# Side-chain requirements for a minibinder against molybdopterin synthase

The target was the catalytic subunit of a bacterial molybdopterin synthase.

Target sequence: MKNFAITQEEIEIQRLIEWVKDPNCGAVCTFMGTVRELTNGKRTLYLEYEAYQEMAEKMLERIGNEVLEKFQCRKIAMVHRVGRLDTEEVAVGIAVSAPHRKDAFEACRYAIDRVKEFVPIWKKEYREDGSFWVECTCSESR

Starting minibinder sequence: GMSVLDALAAAHHELKELVRREKDPEKRSLDIEEQRRVQKEAYKALVEEGANYYTIEFLGHRIELRVDR

All structures and binding outcomes described here were predicted by computation, and none was measured.

## 1. Y43F

For the Y43F variant, predicted affinity stayed level with that of the starting design, which remained the parent sequence. In the binder's second helix, both tyrosine and phenylalanine lay against target Y52 and M55, suggesting that the hydroxyl contributed little. Binder K40 also gained a salt bridge to target E50, without evident benefit.

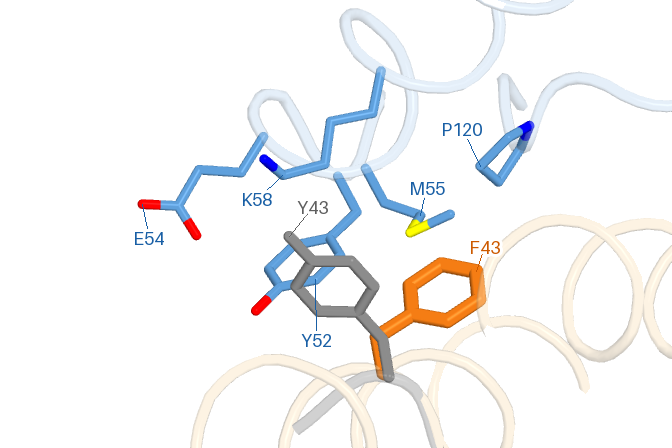
Y43F beside target Y52, E54 and M55, with the old side chain in gray, the new one in orange and target residues in blue. The close-ups each come from a single predicted structure, whose polar contacts are dashed; only those that persist from model to model count as bonds in the text.

## 2. L5K

The modelled interface of L5K was worse than that of the parent sequence, so leucine was retained. Either side chain reached from the first helix to target K58 and M59. Lysine, however, placed a positive charge near target K58 and offered the methionine a less hydrophobic partner, which may have outweighed a new hydrogen bond between binder Y43 and target E54.

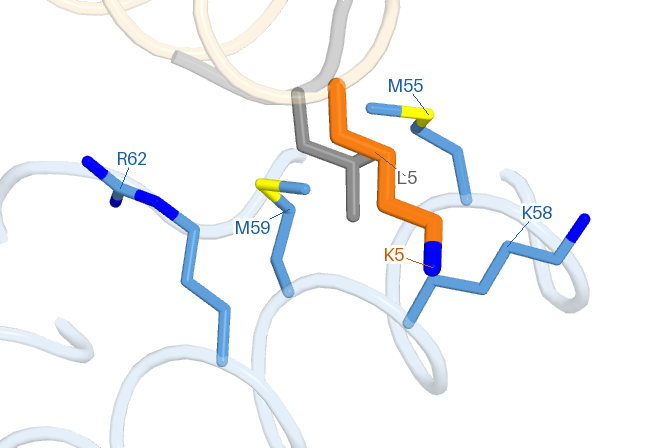
L5K with target M55, K58, M59 and R62.

## 3. Q35G

With Q35G, the binder was predicted to grip the target better, and this design became the parent sequence. The glutamine, in the second helix, had only grazed target W122, and glycine made no lasting contact. Elsewhere, binder L5 gained contact with target M55, and binder K40 formed a salt bridge to target E50. Removing a little-used side chain may have let the helices settle differently, although the local contacts did not explain the gain.

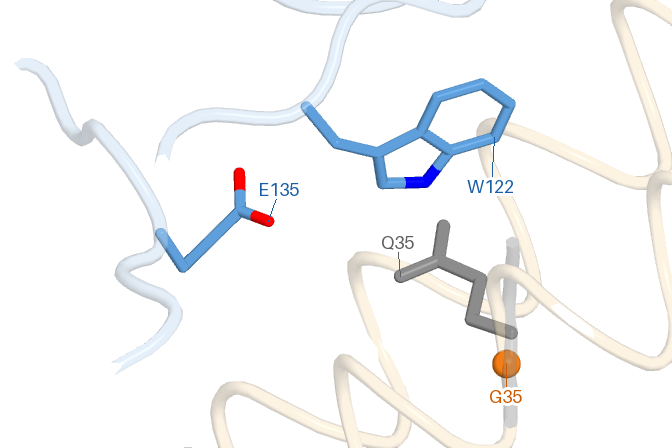
Q35G with target W122 and E135.

## 4. E26A

According to the model, E26A probably left recognition of the target intact. The glutamate in the second helix had rested against target F132, whereas the shorter alanine scarcely reached the ring. That contact therefore seemed to contribute little, and the parent sequence was kept.

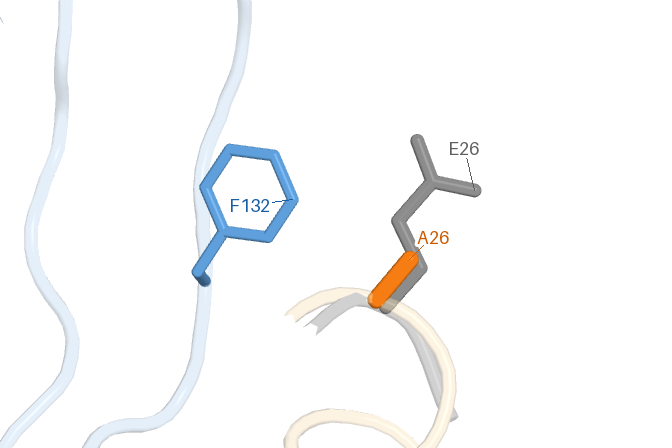
E26A beside target F132.

## 5. E26M

The affinity estimated for E26M showed no real departure from that of the parent sequence. A flexible, hydrophobic methionine can suit an aromatic neighbour, but here it only brushed target F132. The swap apparently created no useful hydrophobic contact and was not carried forward.

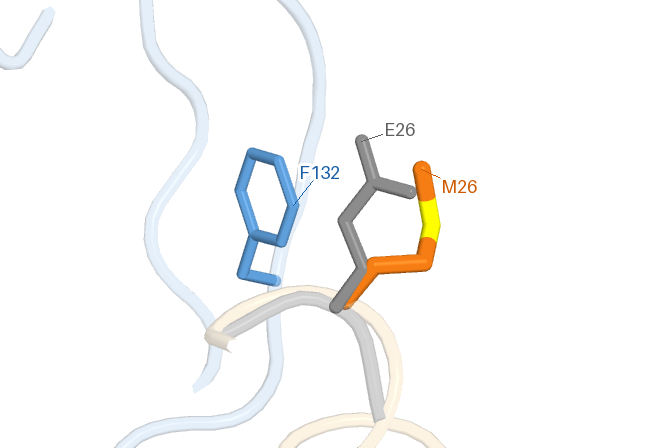
E26M beside target F132.

## 6. I32L

For the I32L variant, predicted affinity fell far below that of the parent sequence, and isoleucine was kept. From the second helix, isoleucine had fitted against target W133, V134 and E135. Leucine lost the contact with E135, while in the first helix binder L5, A9 and K16 lost their respective contacts with target M55, M59 and E117. Since the two side chains are isomers, the likely cause was shape: moving the branch point may have altered how the whole binder sat.

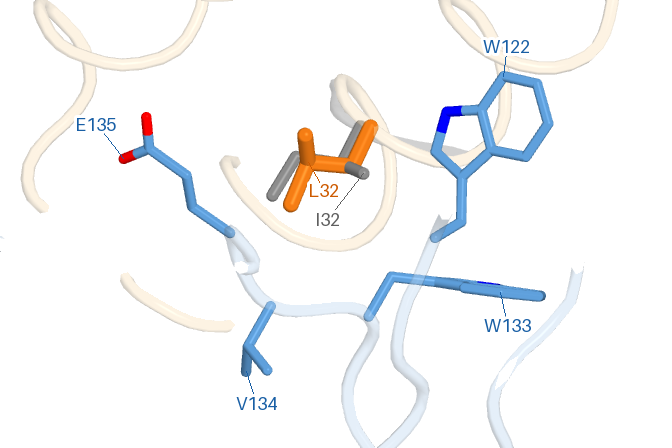
I32L with target W122, W133, V134 and E135.

## 7. R36T

The computed interface of R36T was far worse than that of the parent sequence, and the swap was dropped. Arginine in the second helix had formed a salt bridge with target E50 while lying along target W122 and W133. Threonine reached only W122, and binder A9 and K16 lost contact with target F118 and E117, respectively. A short, neutral residue seemed poorly suited to a site combining an acid with aromatic rings.

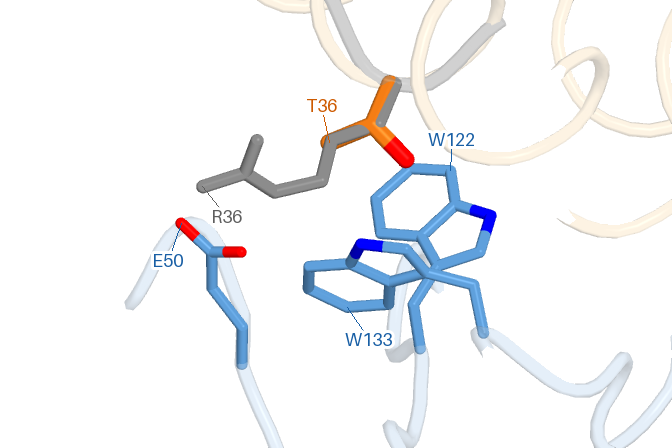
R36T with target E50, W122 and W133.

## 8. H13M

With H13M, the binder was expected to hold the target less well, so histidine stayed. This first-helix residue had hydrogen-bonded to target E117 and touched target F118. Methionine contacted both but did not replace the hydrogen bond. Neighbouring binder H12 also lost its hold on target V119, including a backbone hydrogen bond, and binder L5 parted from target M55. The polar ring at position 13 may thus have helped to align this stretch of helix.

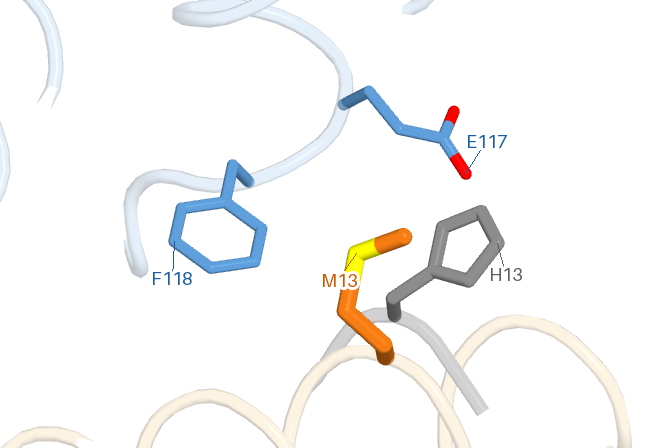
H13M beside target E117 and F118.

## 9. S29F

In the model, S29F severely impaired recognition of the target, and the parent sequence was retained. Serine in the second helix had sat against target F132 and W133 and hydrogen-bonded to the W133 backbone. The variant could not be placed reliably on the target, so its contacts were unknown. One plausible explanation was that a bulky, rigid ring did not fit so near the target backbone.

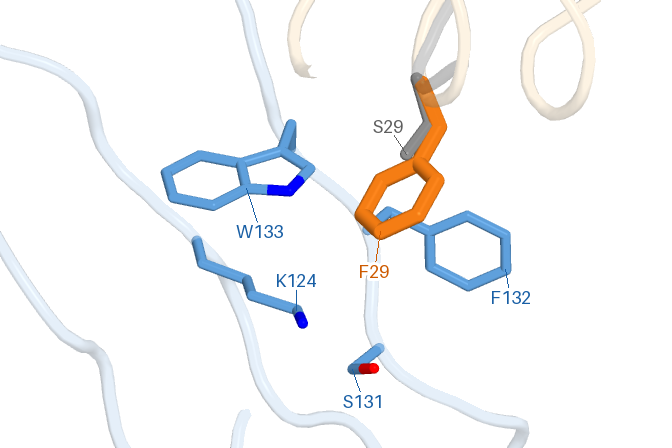
S29F laid onto the pose of the parent sequence, with target K124, S131, F132 and W133.

## 10. K16R

The affinity predicted for K16R marked a decline from the parent sequence, and lysine was kept in the first helix. Arginine preserved the hydrogen bond to the backbone of target K116 and the salt bridge to target E135, but lost contact with target E117. Binder L5 also left target M55, and binder K40 lost its salt bridge to target E50. Charge alone seemed insufficient, perhaps because the broader guanidinium group fitted less well.

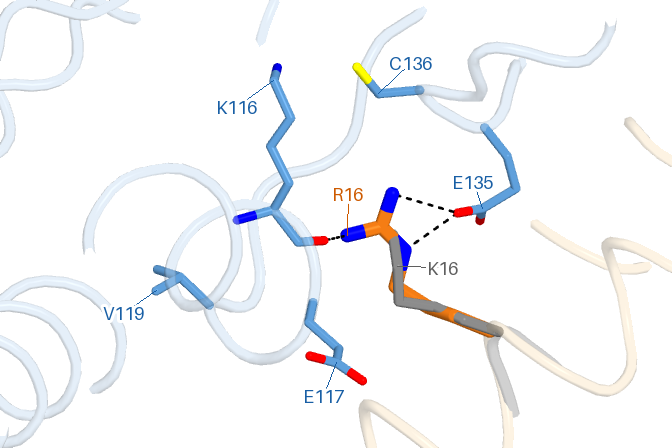
K16R with target K116, E117 and E135.

## 11. R36L

For the R36L variant, computed affinity dropped sharply relative to the parent sequence, and arginine again stayed. Leucine still touched target W122 and W133 but could not pair with target E50. Binder K16, I32 and Q39 gained interactions with target W122, while contacts with target M55, E117 and E135 were lost. Taken with R36T, this suggested that hydrophobic contact with the tryptophans could not substitute for arginine's charge and reach.

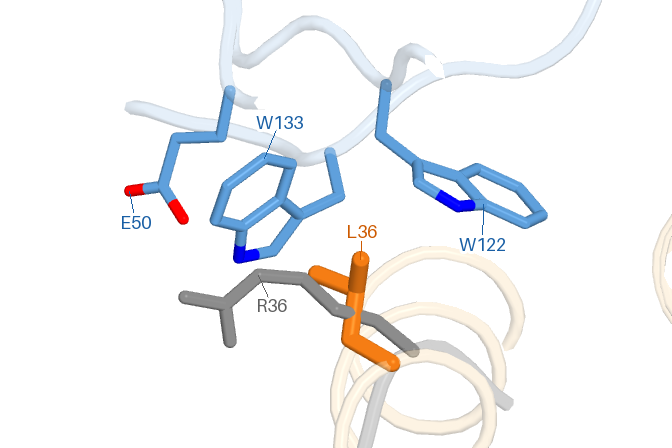
R36L with target E50, W122 and W133.

## 12. A9M

The modelled interface of A9M was better than that of the parent sequence, making Q35G+A9M the new parent sequence. Alanine in the first helix had touched target M59 and F118; methionine kept both and extended to target I63. Fuller occupation of this hydrophobic patch probably accounted for the gain, even though binder L5 and L8 lost contact with target M55, and binder H12 with target W122.

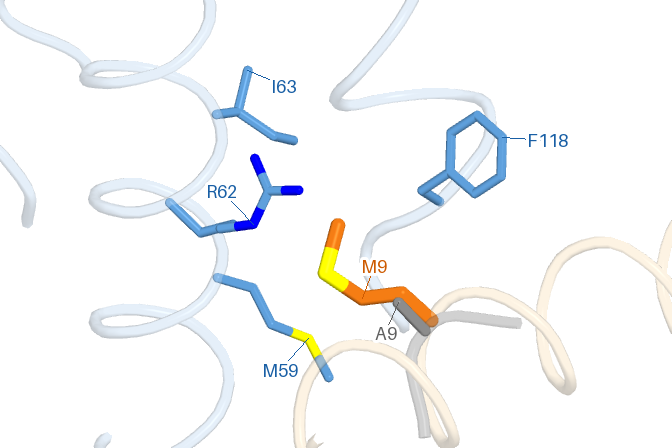
A9M with target M59, R62, I63 and F118.

## 13. S29Q

With S29Q, the predicted grip on the target was about the same, and the swap was not adopted. Glutamine stayed against target F132 but gave up serine's contact and backbone hydrogen bond with target W133, while binder E26 lost contact with F132. The hydrogen bond therefore appeared dispensable, which supported a steric reading of S29F.

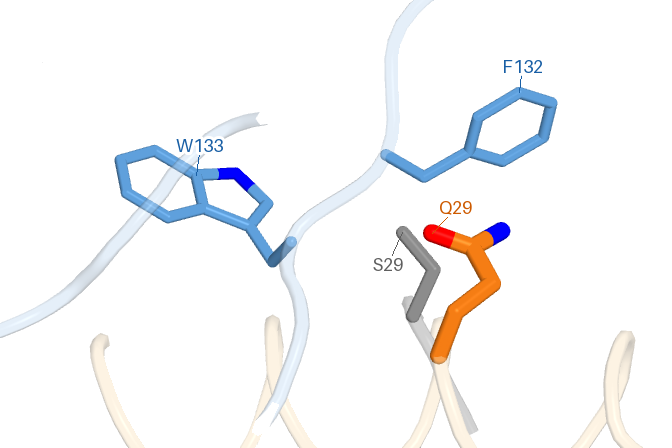
S29Q beside target F132 and W133.

## 14. K40P

The model indicated that K40P greatly impaired recognition, and the parent sequence stood. Lysine had formed a salt bridge with target E50 and leaned on target Y52, but no dependable bound arrangement emerged for the variant. Proline lacks a backbone amide hydrogen and tends to kink helices, so distortion of the second helix was a likely cause.

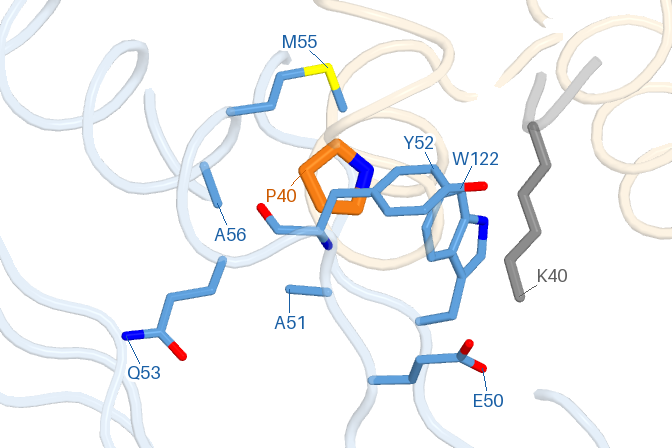
K40P laid onto the pose of the parent sequence, with target E50, Y52, M55 and W122.

## 15. H12F

Estimated affinity for H12F did not depart appreciably from that of the parent sequence, which was kept. Histidine in the first helix had contacted target F118, V119 and P120 and hydrogen-bonded to the V119 backbone. Phenylalanine retained P120 and otherwise met target M55 and M59. Binder Q39 and K40 also gained interactions with target W122, and binder K44 with target Y52. The new contacts may have roughly offset those lost.

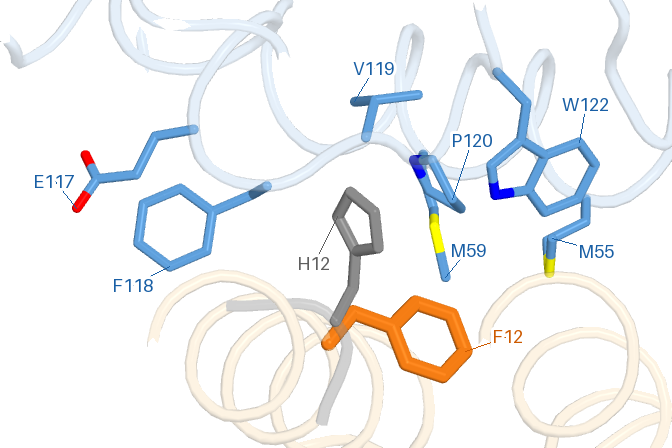
H12F with target M55, M59, F118, V119 and P120.

## 16. V19I

For the V19I variant, predicted affinity held level, and valine was retained. Both side chains made only glancing contact from the first helix with target E135, so the added carbon probably had little to engage. New contacts of binder H12 and I32 with target W122, and of binder Q39 with target P120, brought no clear advantage.

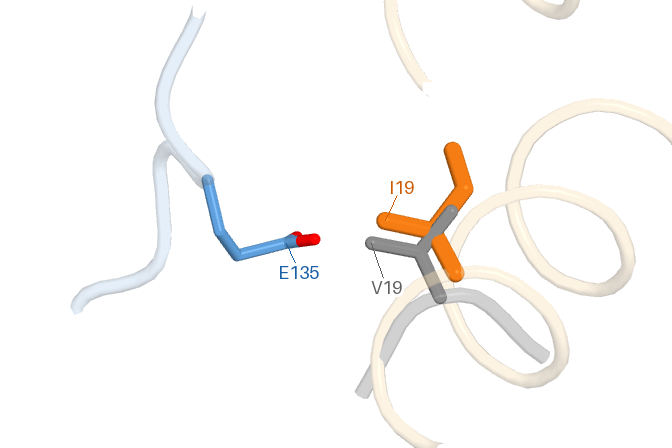
V19I beside target E135.

## 17. S29E

The computed interface of S29E was about equal to that of the parent sequence, so serine stayed. Glutamate kept contact with target F132 and formed a salt bridge with target R127, while binder K16 gained a hydrogen bond to the backbone of target C136. These gains seemed to be balanced by the loss of serine's interactions with target W133 and of the contact between binder E26 and target F132.

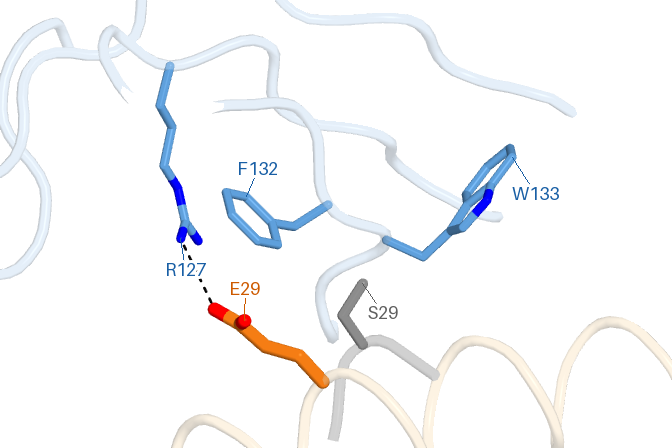
S29E with target R127, F132 and W133.

## 18. K40V

With K40V, the binder was predicted to hold the target more tightly than the parent sequence did, and the swap was kept. Valine gave up the salt bridge to target E50, maintained contact with target Y52 and added target W122. A compact hydrophobic group plausibly suited these rings better than lysine. Changes elsewhere may also have contributed: binder K16 gained a salt bridge and a backbone hydrogen bond with target E117, and binder Q39 reached target M55, although binder H12 lost its hydrogen bond to target V119.

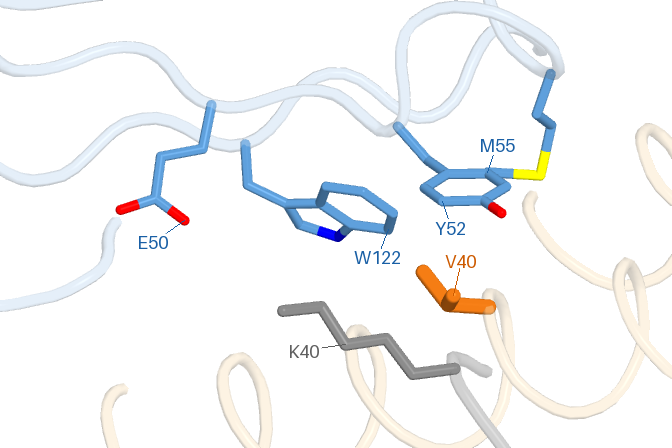
K40V with target E50, Y52, M55 and W122.

## The resulting design and the preferences of the target

The best design was A9M+Q35G+K40V. It was predicted to bind far better than the starting design, and its interface was modelled with confidence.

Final sequence: GMSVLDALMAAHHELKELVRREKDPEKRSLDIEEGRRVQVEAYKALVEEGANYYTIEFLGHRIELRVDR

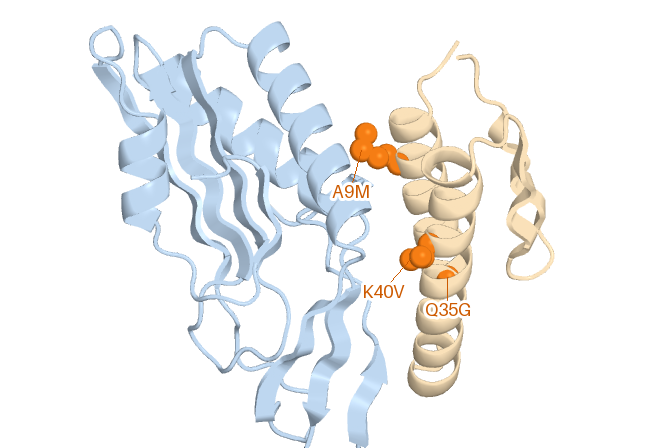
The whole final complex, with the target in pale blue, the binder in pale orange and the side chains that differ from the start as orange spheres.

On the binder's first helix, the predictions favored a long hydrophobic residue at position 9, reaching target M59, I63 and F118. Beside target E117 and E135, they preferred a hydrogen-bonding histidine to methionine at position 13, and lysine to arginine at 16. On the second helix, they favored isoleucine at 32 against target W133 to E135, and arginine at 36 to pair with target E50 beside the tryptophans. Valine suited position 40, next to target Y52 and W122, and glycine outperformed glutamine at 35 for reasons that remained unclear.

Binder positions 19 and 26 were indifferent to the swaps tried, 12 and 43 accepted phenylalanine, and 29 accepted small or flexible polar residues. The predictions argued against lysine at 5 and, most strongly, against a bulky ring at 29, leucine at 32, shorter uncharged residues at 36 and proline at 40. Salt bridges had to be judged by position: binder R36 and K40 both paired with target E50, yet only the lysine was replaced to predicted advantage.